# Side-chain recognition of a bacterial ABC transporter ATP-binding protein

The target is the ATP-binding protein of a bacterial ABC transporter.

Target sequence: MSSVLLENVKKVYRNGQEEVWALKGISLKIEKGQMVAVMGPSGSGKSTLLHIIGGIDYPTEGKVVINGLQIDSLNDKQLSKFRSENIGFVFQFHYLLPEFTALENVMIPIQIKGEKNPKEKASDILKKFNLQHRLNHKPSQMSGGEQQRVAIARAVANDPSLLIADEPTGNLDSQNAKNVIMLFKHLNESKGMTIIIATHDIEIAKYCKYIYYMRDGMLVDIEKV

Starting minibinder: MSEEEEFREFRREAWRKNSEGFRKALREGFDDLLKEVKELRKKGDYLLMLRAIFRFYRYFFFL

Here is the predicted structure of the unmutated complex.
């Protein structure tokens, strides 16, 4: 069964009398355990596509099936539950609390879910990410790459089936970006996690199995790496 | 309308215009959270501080 199945997905934004077709009919399939990239210029629809796949926004038209569940037909409460159970998000900025340690930041999603032993669980994740030396450090004491890897630890703390990353290396120098992408690759390989990365950087996209190229709200090419 | 419902409605309203609307809402919400956390921590209102933190991450990171 596929992880993501889109059938003729369209998205229109209306601003006064103007309509912007952010997506003009996207059909694609991503298999479970694949790590894929979405590339395209600013305004191509990359972020809109990821938001619809992640259940942040509804399509205007089309069918969105994630892990066999059609999410385009869910109401807001059902969609919120879907996101909390299935989706991890990573953004370009880390959004770590500056007065909290790496450990405390990763504990947040575990505490919200009400799981037992949040400190032990967060510590185990950070150790697996080779961040055991940063457990008690605050974001100001870490590199941008380390900060982003803590944000990834937070995103996977509740073991989502799908990890969605929107320009996750966009603020990082090349070495920190490489450390982050290698962590995504590790998650994909070791846990079989399905990962979708929106990026404008071909050097990041080359780590993925497929690259989906977007332009003007349309899927214009697919490259097997 | 509860604070959680208001925050969800604000988020939905902000991103209806385009995909950049969500990014703006997330950034503004985070900046507002940091100001609130600073004030609550200064007052020693740690329970309220945690509630504000969990509300933010529940709605923008879907927890």
């Amino acid at each position: 069964m596929s992880s993501v199945l889109l059938e003729n997905v369209k998205k229109v934004y209306r601003n006064g009398q103007e309509e912007v077709w952010a997506l003009k009919g996207i059909s694609l399939k991503i298999e479970k355990g694949q790590m894929v990239a979405v590339m395209g210029p600013s305004g191509s629809g990359k972020s809109t596509l990821l938001h619809i796949i992640g259940g942040i926004d509804y399509p205007t038209e089309g069918k969105v099936v994630i892990n066999g569940l059609q999410i385009d037909s869910l109401n807001d409460k059902q969609l919120s539950k879907f996101r909390s159970e299935n989706i991890g998000f990573v953004f370009q900025f880390h959004y770590l609390l500056p007065e909290f340690t790496a450990l405390e930041n990763v504990m947040i999603p575990i505490q919200i879910k009400g799981e037992k032993n949040p400190k032990e669980k967060a510590s185990d994740i950070l150790k697996k990410f080779n961040l055991q030396h940063r457990l008690n450090h605050k974001p100001s004491q870490m590199s941008g790459g380390e900060q982003q890897r803590v944000a990834i630890a937070r995103a996977v703390a509740n073991d989502p089936s799908l990890l969605i990353a929107d320009e996750p290396t966009g603020n990082l120098d090349s070495q920190n970006a490489k450390n982050v992408i290698m962590l995504f690759k590790h998650l994909n390989e070791s846990k079989g996690m399905t990962i979708i990365i929106a990026t404008h950087d071909i050097e990041i996209a080359k780590y993925c199995k497929y690259i989906y190229y977007m332009r003007d709200g349309m899927l214009v090419d697919i490259e097997k790496v | 309308m509860s604070e959680e419902e208001e925050f969800r409605e604000f988020r939905r309203e902000a991103w209806r215009k385009n995909s950049e609307g969500f990014r703006k809402a997330l950034r503004e919400g985070f900046d507002d959270l940091l100001k609130e956390v600073k004030e609550l921590r200064k007052k020693g209102d740690y329970l309220l501080m945690l509630r504000a933190i969990f509300r933010f991450y529940r709605y923008f990171f879907f927890l």

All structures and binding effects described here are computed predictions, not measurements.

## Design 1

Following Asn18→Ile and Ile53→Trp, predicted binding is greatly reduced, so the starting design remains the baseline. There, binder Asn18 rests on target Tyr13, and binder Ile53 on target Leu97 and Phe100. The variant cannot be placed reliably on the target. The bulky indole may not fit, but either change could be responsible.

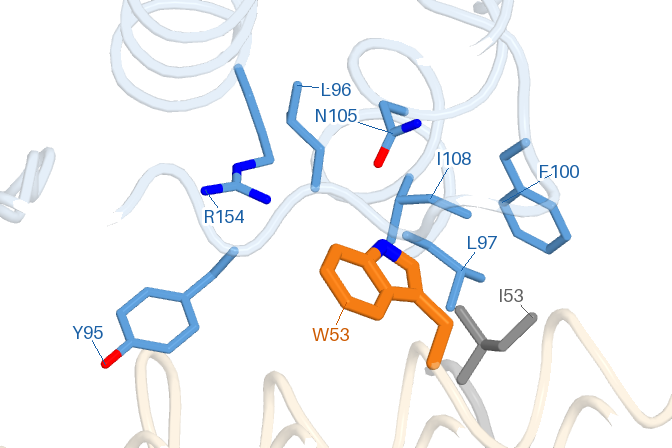
Ile53→Trp near target Leu97, Phe100 and Ile108, with the old side chain gray, the new one orange and target residues blue. Here and below, any dashes link polar atoms that lie close in one sampled model; the text counts only contacts that most of the models share.

## Design 2

Ser19→Pro with Tyr57→Phe yields a stronger predicted binder, which becomes the baseline. Binder Ser19 meets only target Ser47, whereas the proline ring also reaches Tyr13, Thr48 and His51. Proline also suits this location at the start of helix 2. Binder Phe57 gives up a hydrogen bond to the target's Tyr95 backbone but stays against Leu97, Ile108 and Arg154. The broader packing plausibly helps, although neither change is tested alone.

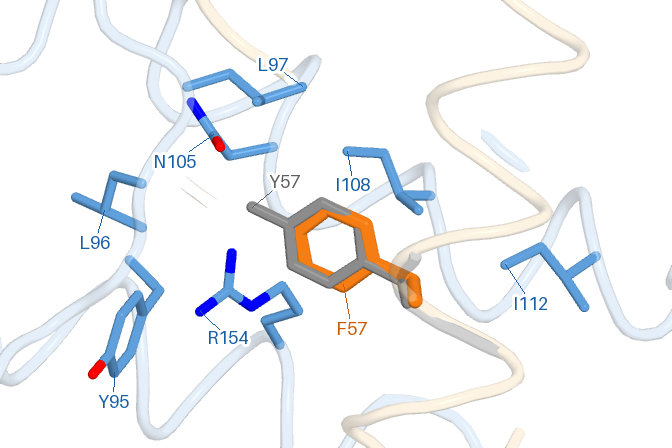
Tyr57→Phe among target Tyr95, Leu97, Ile108 and Arg154.

## Design 3

For the binder carrying Arg16→Ser and Phe57→Tyr, predicted association is on par with the baseline, which is kept. Binder position 16 loses its salt bridge to target Asp76, while the restored hydroxyl again bonds to the backbone of target Tyr95. Unless the effects cancel, neither polar contact appears to matter much.

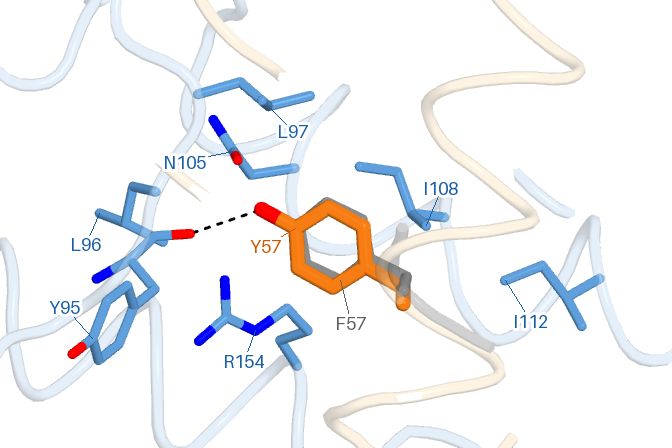
Phe57→Tyr beside target Tyr95, Leu97, Ile108 and Arg154.

## Design 4

With the changes Phe22→His and Met49→Gly, affinity is predicted to fall sharply, and the baseline stands. The smaller, more polar His22 retains target His51 and Ile56 but loses Phe91. In binder helix 3, Gly49 forfeits the contact with target Phe100 and may loosen the helix. Loss of nonpolar packing at either site could explain the decline.

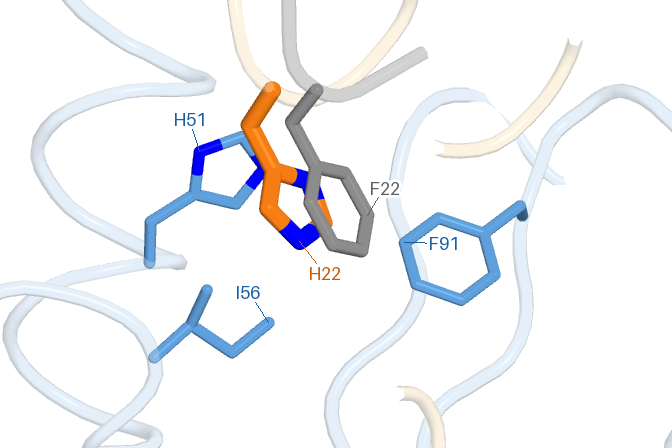
Phe22→His with target His51, Ile56 and Phe91.

## Design 5

With Arg23→Glu and Phe57→Glu, the binder is expected to bind far less tightly, and both are discarded. No dependable model of the complex emerges. In the baseline, binder Arg23 hydrogen-bonds to target Ser47 and forms a salt bridge with target Asp166, which glutamate would probably repel. Binder Glu57 would bring a charge against nonpolar target Leu97 and Ile108, a cost that nearby Arg154 may not offset.

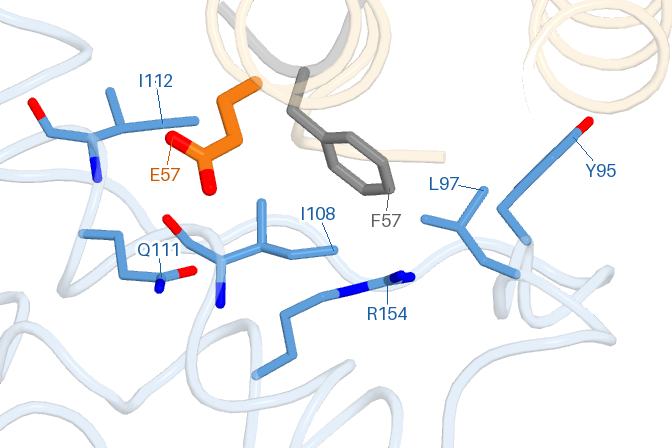
Phe57→Glu laid onto the baseline's pose, near target Leu97, Ile108 and Arg154.

## Design 6

With Arg58→Ala and Leu63→Arg in place, modelled binding is much weaker than for the baseline, which is retained. Both original side chains touch target Ile112, and the binder's terminal Leu63 also meets target Pro109. The variant's placement is uncertain, but shortening one side chain and charging the other could leave this hydrophobic patch poorly covered.

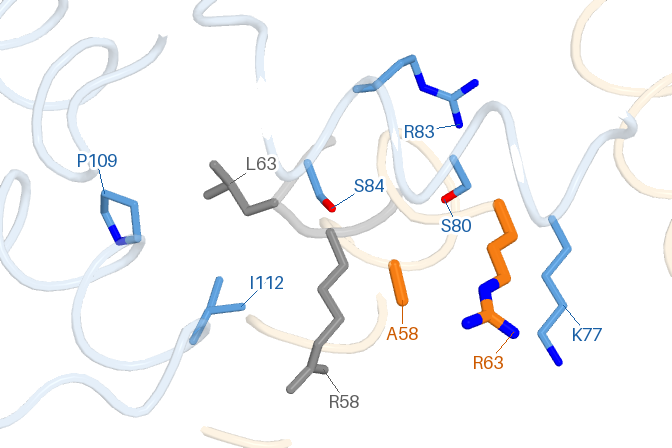
Leu63→Arg and Arg58→Ala superimposed on the baseline's pose, near target Arg83, Pro109 and Ile112.

## Design 7

Following Phe30→Tyr and Phe62→Asp, computed binding is severely reduced, and neither is kept. Binder Tyr30 stays on target Phe93 and Tyr95, exchanging packing against Leu96 for a hydrogen bond to its backbone. Binder Asp62 trades contacts with target Ile56, Phe89 and the Ser84 backbone for a hydrogen bond to Ser80 and a salt bridge with Arg83. Binder Phe54 also loses target Ile108 and Gln111. The new bonds may not repay the cost of stripping water from the polar groups.

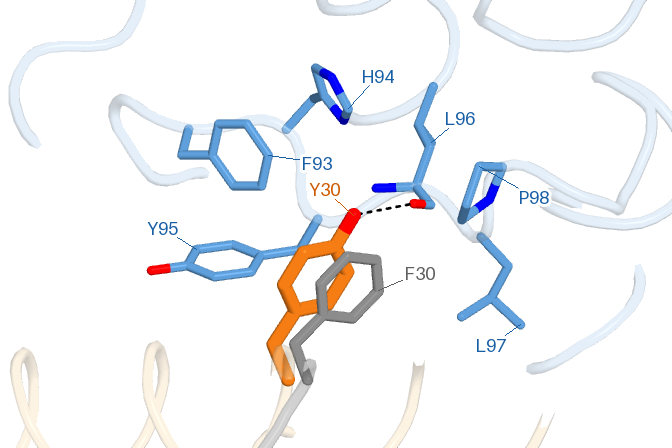
Phe30→Tyr against target Phe93, Tyr95 and Leu96.

## Design 8

Arg16→His with Phe30→Ile leaves a much weaker predicted binder, so the baseline holds. No bound arrangement is convincing. Losing the salt bridge from binder Arg16 to target Asp76 is tolerated in design 3, which casts suspicion on Ile30. A branched side chain may be unable to span target Phe93, Tyr95 and Leu96 as the flat ring does, though His16 could also contribute.

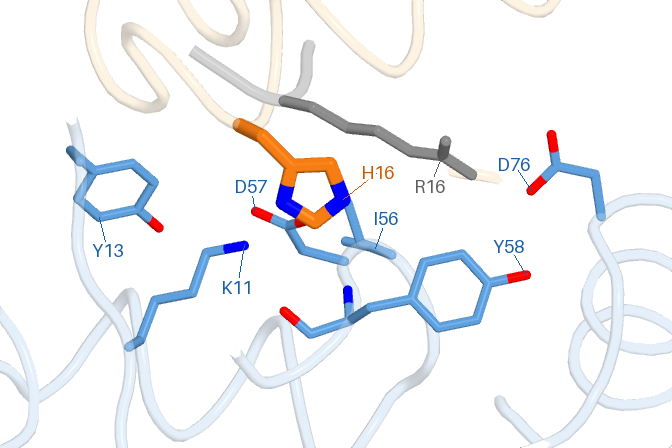
Arg16→His laid onto the baseline's pose, near target Tyr13 and Asp76.

## Design 9

For the binder carrying Asn18→Gly and Leu63→Tyr, association is predicted to be favored over the baseline, and both are carried forward. Binder Gly18 only grazes target Tyr13, but may ease the turn into helix 2. Binder Tyr63 keeps target Pro109 and Ile112 and extends to Arg154, while binder Phe62 loses its backbone hydrogen bond to target Ser84. Either the freer loop or the larger ring could account for the gain.

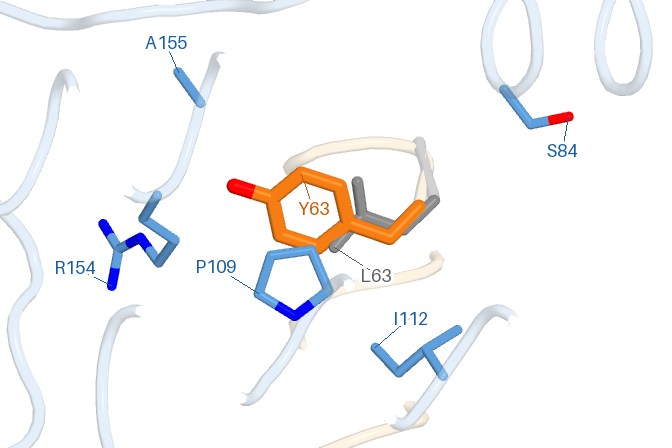
Leu63→Tyr beside target Pro109, Ile112 and Arg154.

## Design 10

After Ile53→Tyr and Phe57→Lys, affinity is expected to decrease steeply, and the baseline is unchanged. Both original residues press on target Leu97 and Ile108 from binder helix 3. The variant has no trustworthy pose, so crowding by tyrosine remains an inference, as does a penalty for burying lysine's positive charge near target Arg154.

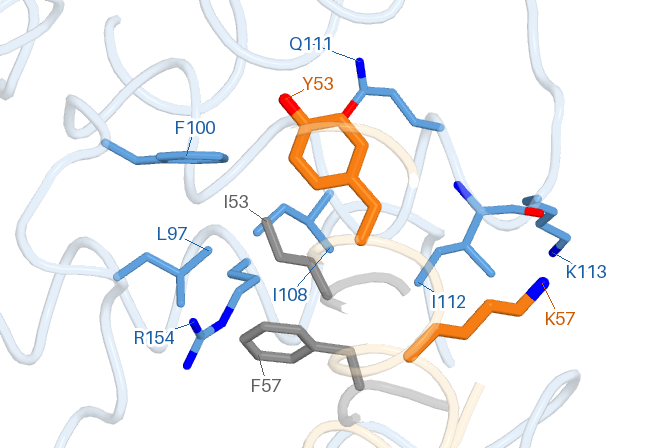
Ile53→Tyr and Phe57→Lys overlaid on the baseline's pose, with target Leu97, Phe100, Ile108 and Arg154.

## Design 11

With Arg8→Lys and Tyr63→Leu, the binder is expected to bind about as tightly, and the baseline stays. Binder position 8 loses touch with target Asp76. Binder Leu63 gives up target Arg154 but still covers Pro109 and Ile112. Tyrosine's extra reach thus seems dispensable, which hints at a role for Gly18 in design 9.

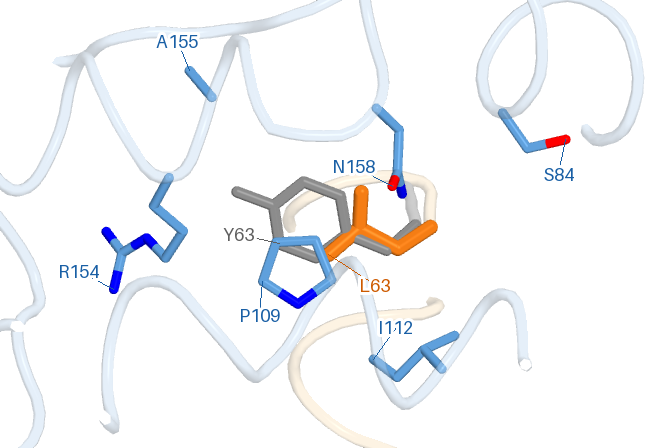
Tyr63→Leu near target Pro109, Ile112 and Arg154.

## Design 12

With Phe61→Val and Tyr63→Phe in place, predicted binding is weaker than for the baseline, and both are dropped. Binder Phe61 lies against target Phe91 and Tyr95, whereas valine scarcely reaches Phe91. The binder's tail also rearranges: Phe63 leaves its usual patch for target Arg83, and binder Phe62 loses its packing. Since leucine serves at position 63, the missing ring at 61 is a likelier cause than the missing hydroxyl.

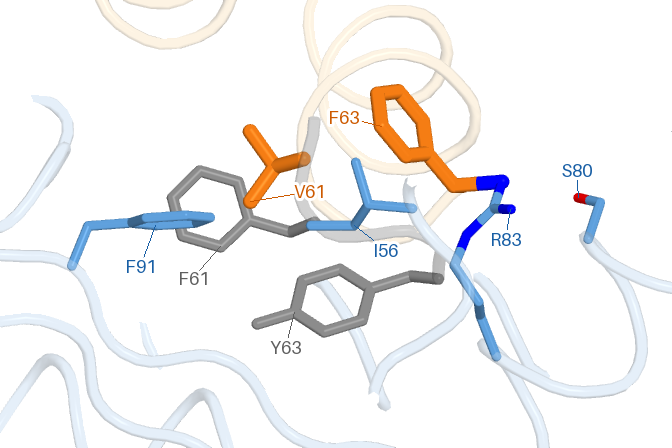
Tyr63→Phe and Phe61→Val, with the old binder laid onto the new pose, near target Arg83 and Phe91.

## Design 13

Following Trp15→Val and Tyr59→Thr, predicted binding is enhanced, giving a new baseline. In binder helix 1, Val15 keeps target Ile56 and adds its neighbor Asp57, so a compact side chain appears sufficient. Binder position 59 makes no lasting contact before or after. This small difference in contacts does not establish which change helps.

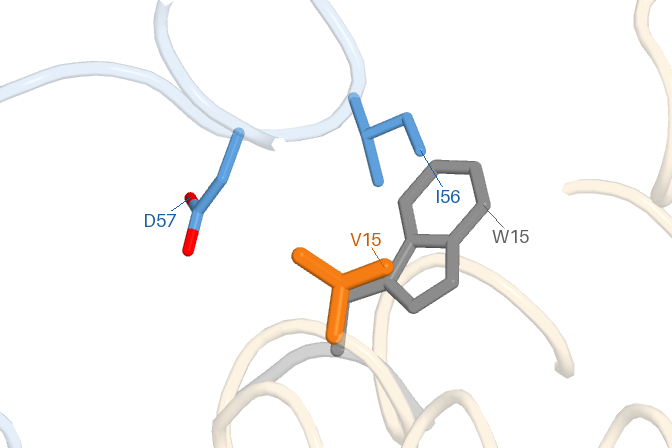
Trp15→Val against target Ile56 and Asp57.

## Design 14

Phe10→Ile with Leu50→Arg leaves a binder predicted to be about equally good, and neither is adopted. Binder position 10 stays clear of the target, and the new Arg50 merely brushes target Gln111. Both seem peripheral to recognition.

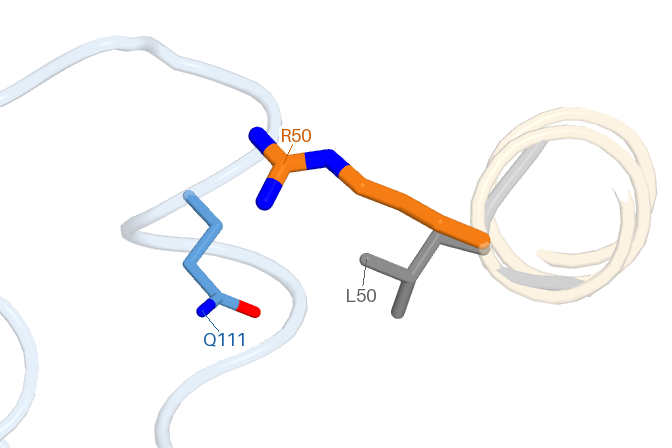
Leu50→Arg near target Gln111.

## Design 15

For the binder carrying Asp32→Lys and Phe62→Gly, computed association roughly matches the baseline, which remains. Binder position 32 lies outside the interface. Removing the ring at 62 sacrifices packing against target Ile56, Arg83 and Phe89, but the glycine backbone hydrogen-bonds to that of target Ser84. Binder Arg11 also bonds to the backbone of target Ile56, and binder Arg12 pairs with target Asp76. These gains may compensate.

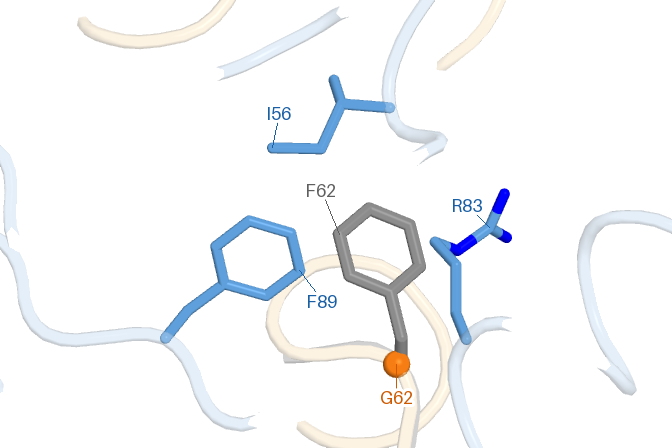
Phe62→Gly with target Ile56, Arg83 and Phe89.

## Design 16

Given Gly18→Ala and Ile53→Val, affinity is predicted to drop greatly, and the baseline is kept. The variant finds no reliable position on the target. Binder Val53 may be too short to fill the space among target Leu97, Phe100 and Ile108. Alternatively, Ala18 may strain the binder's loop beside target Tyr13, although asparagine is accommodated there.

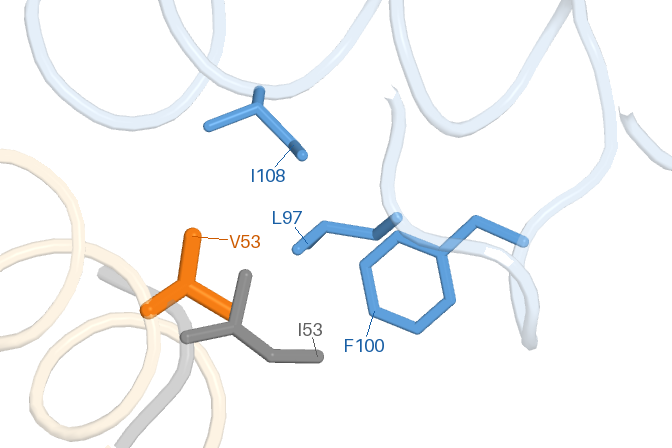
Ile53→Val beside target Leu97, Phe100 and Ile108.

## Design 17

With Leu26→Met and Phe62→Gly, the binder is expected to bind about as tightly, and neither is retained. Binder Met26 covers target Phe91 and Tyr95 as leucine does. Binder Gly62 again exchanges ring packing for a backbone hydrogen bond to target Ser84, and the polar contacts of binder Arg11 and Arg12 return. Target Leu97 passes from binder Phe57 to Phe30, and binder Phe22 loses target Phe91, with no evident net cost.

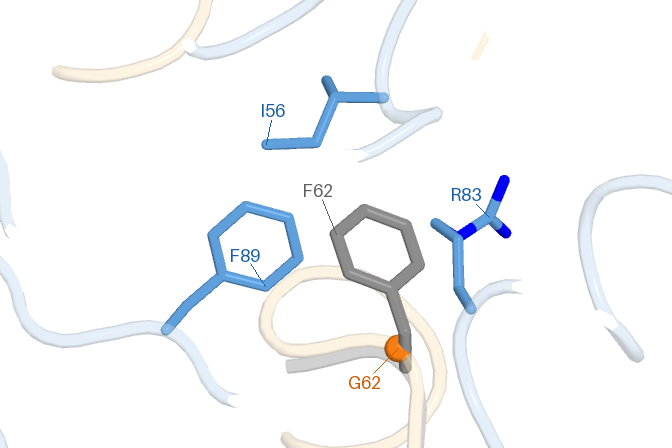
Phe62→Gly near target Ile56, Arg83 and Phe89.

## What the target favors

The best binder is design 13, which is predicted to bind far better than the starting design. It carries Trp15→Val, Asn18→Gly, Ser19→Pro, Tyr57→Phe, Tyr59→Thr and Leu63→Tyr.

Final sequence: MSEEEEFREFRREAVRKGPEGFRKALREGFDDLLKEVKELRKKGDYLLMLRAIFRFFRTFFFY

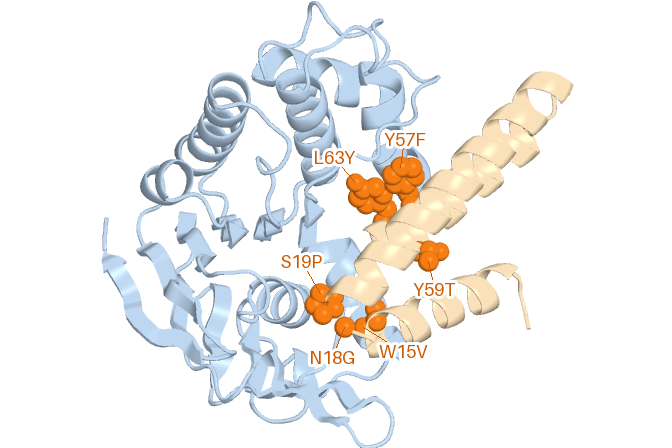
The final complex, with the target pale blue, the binder pale orange and side chains that differ from the start as orange spheres.

The predictions favor a broad hydrophobic face, although paired changes leave individual contributions uncertain. Phenylalanines at binder positions 22, 30 and 61, with leucine or methionine at 26, cover target Phe91, Phe93 and Tyr95. Binder Met49, Ile53, Phe54 and an aromatic ring at 57 cover target Leu97, Phe100 and Ile108. Leucine or tyrosine at binder position 63 caps target Pro109 and Ile112.

Around this core, the favored binder has a compact Val15, a Gly18–Pro19 entry into helix 2, and Arg23 opposite target Asp166. Binder positions 8, 10, 32 and 50 appear permissive, and 62 accepts glycine as well as phenylalanine.

The predictions disfavor designs that put a charge at binder position 57, 62 or 63, reverse the charge at 23, resize Ile53, remove the side chain at 49, or replace the phenylalanines at 22, 30 and 61.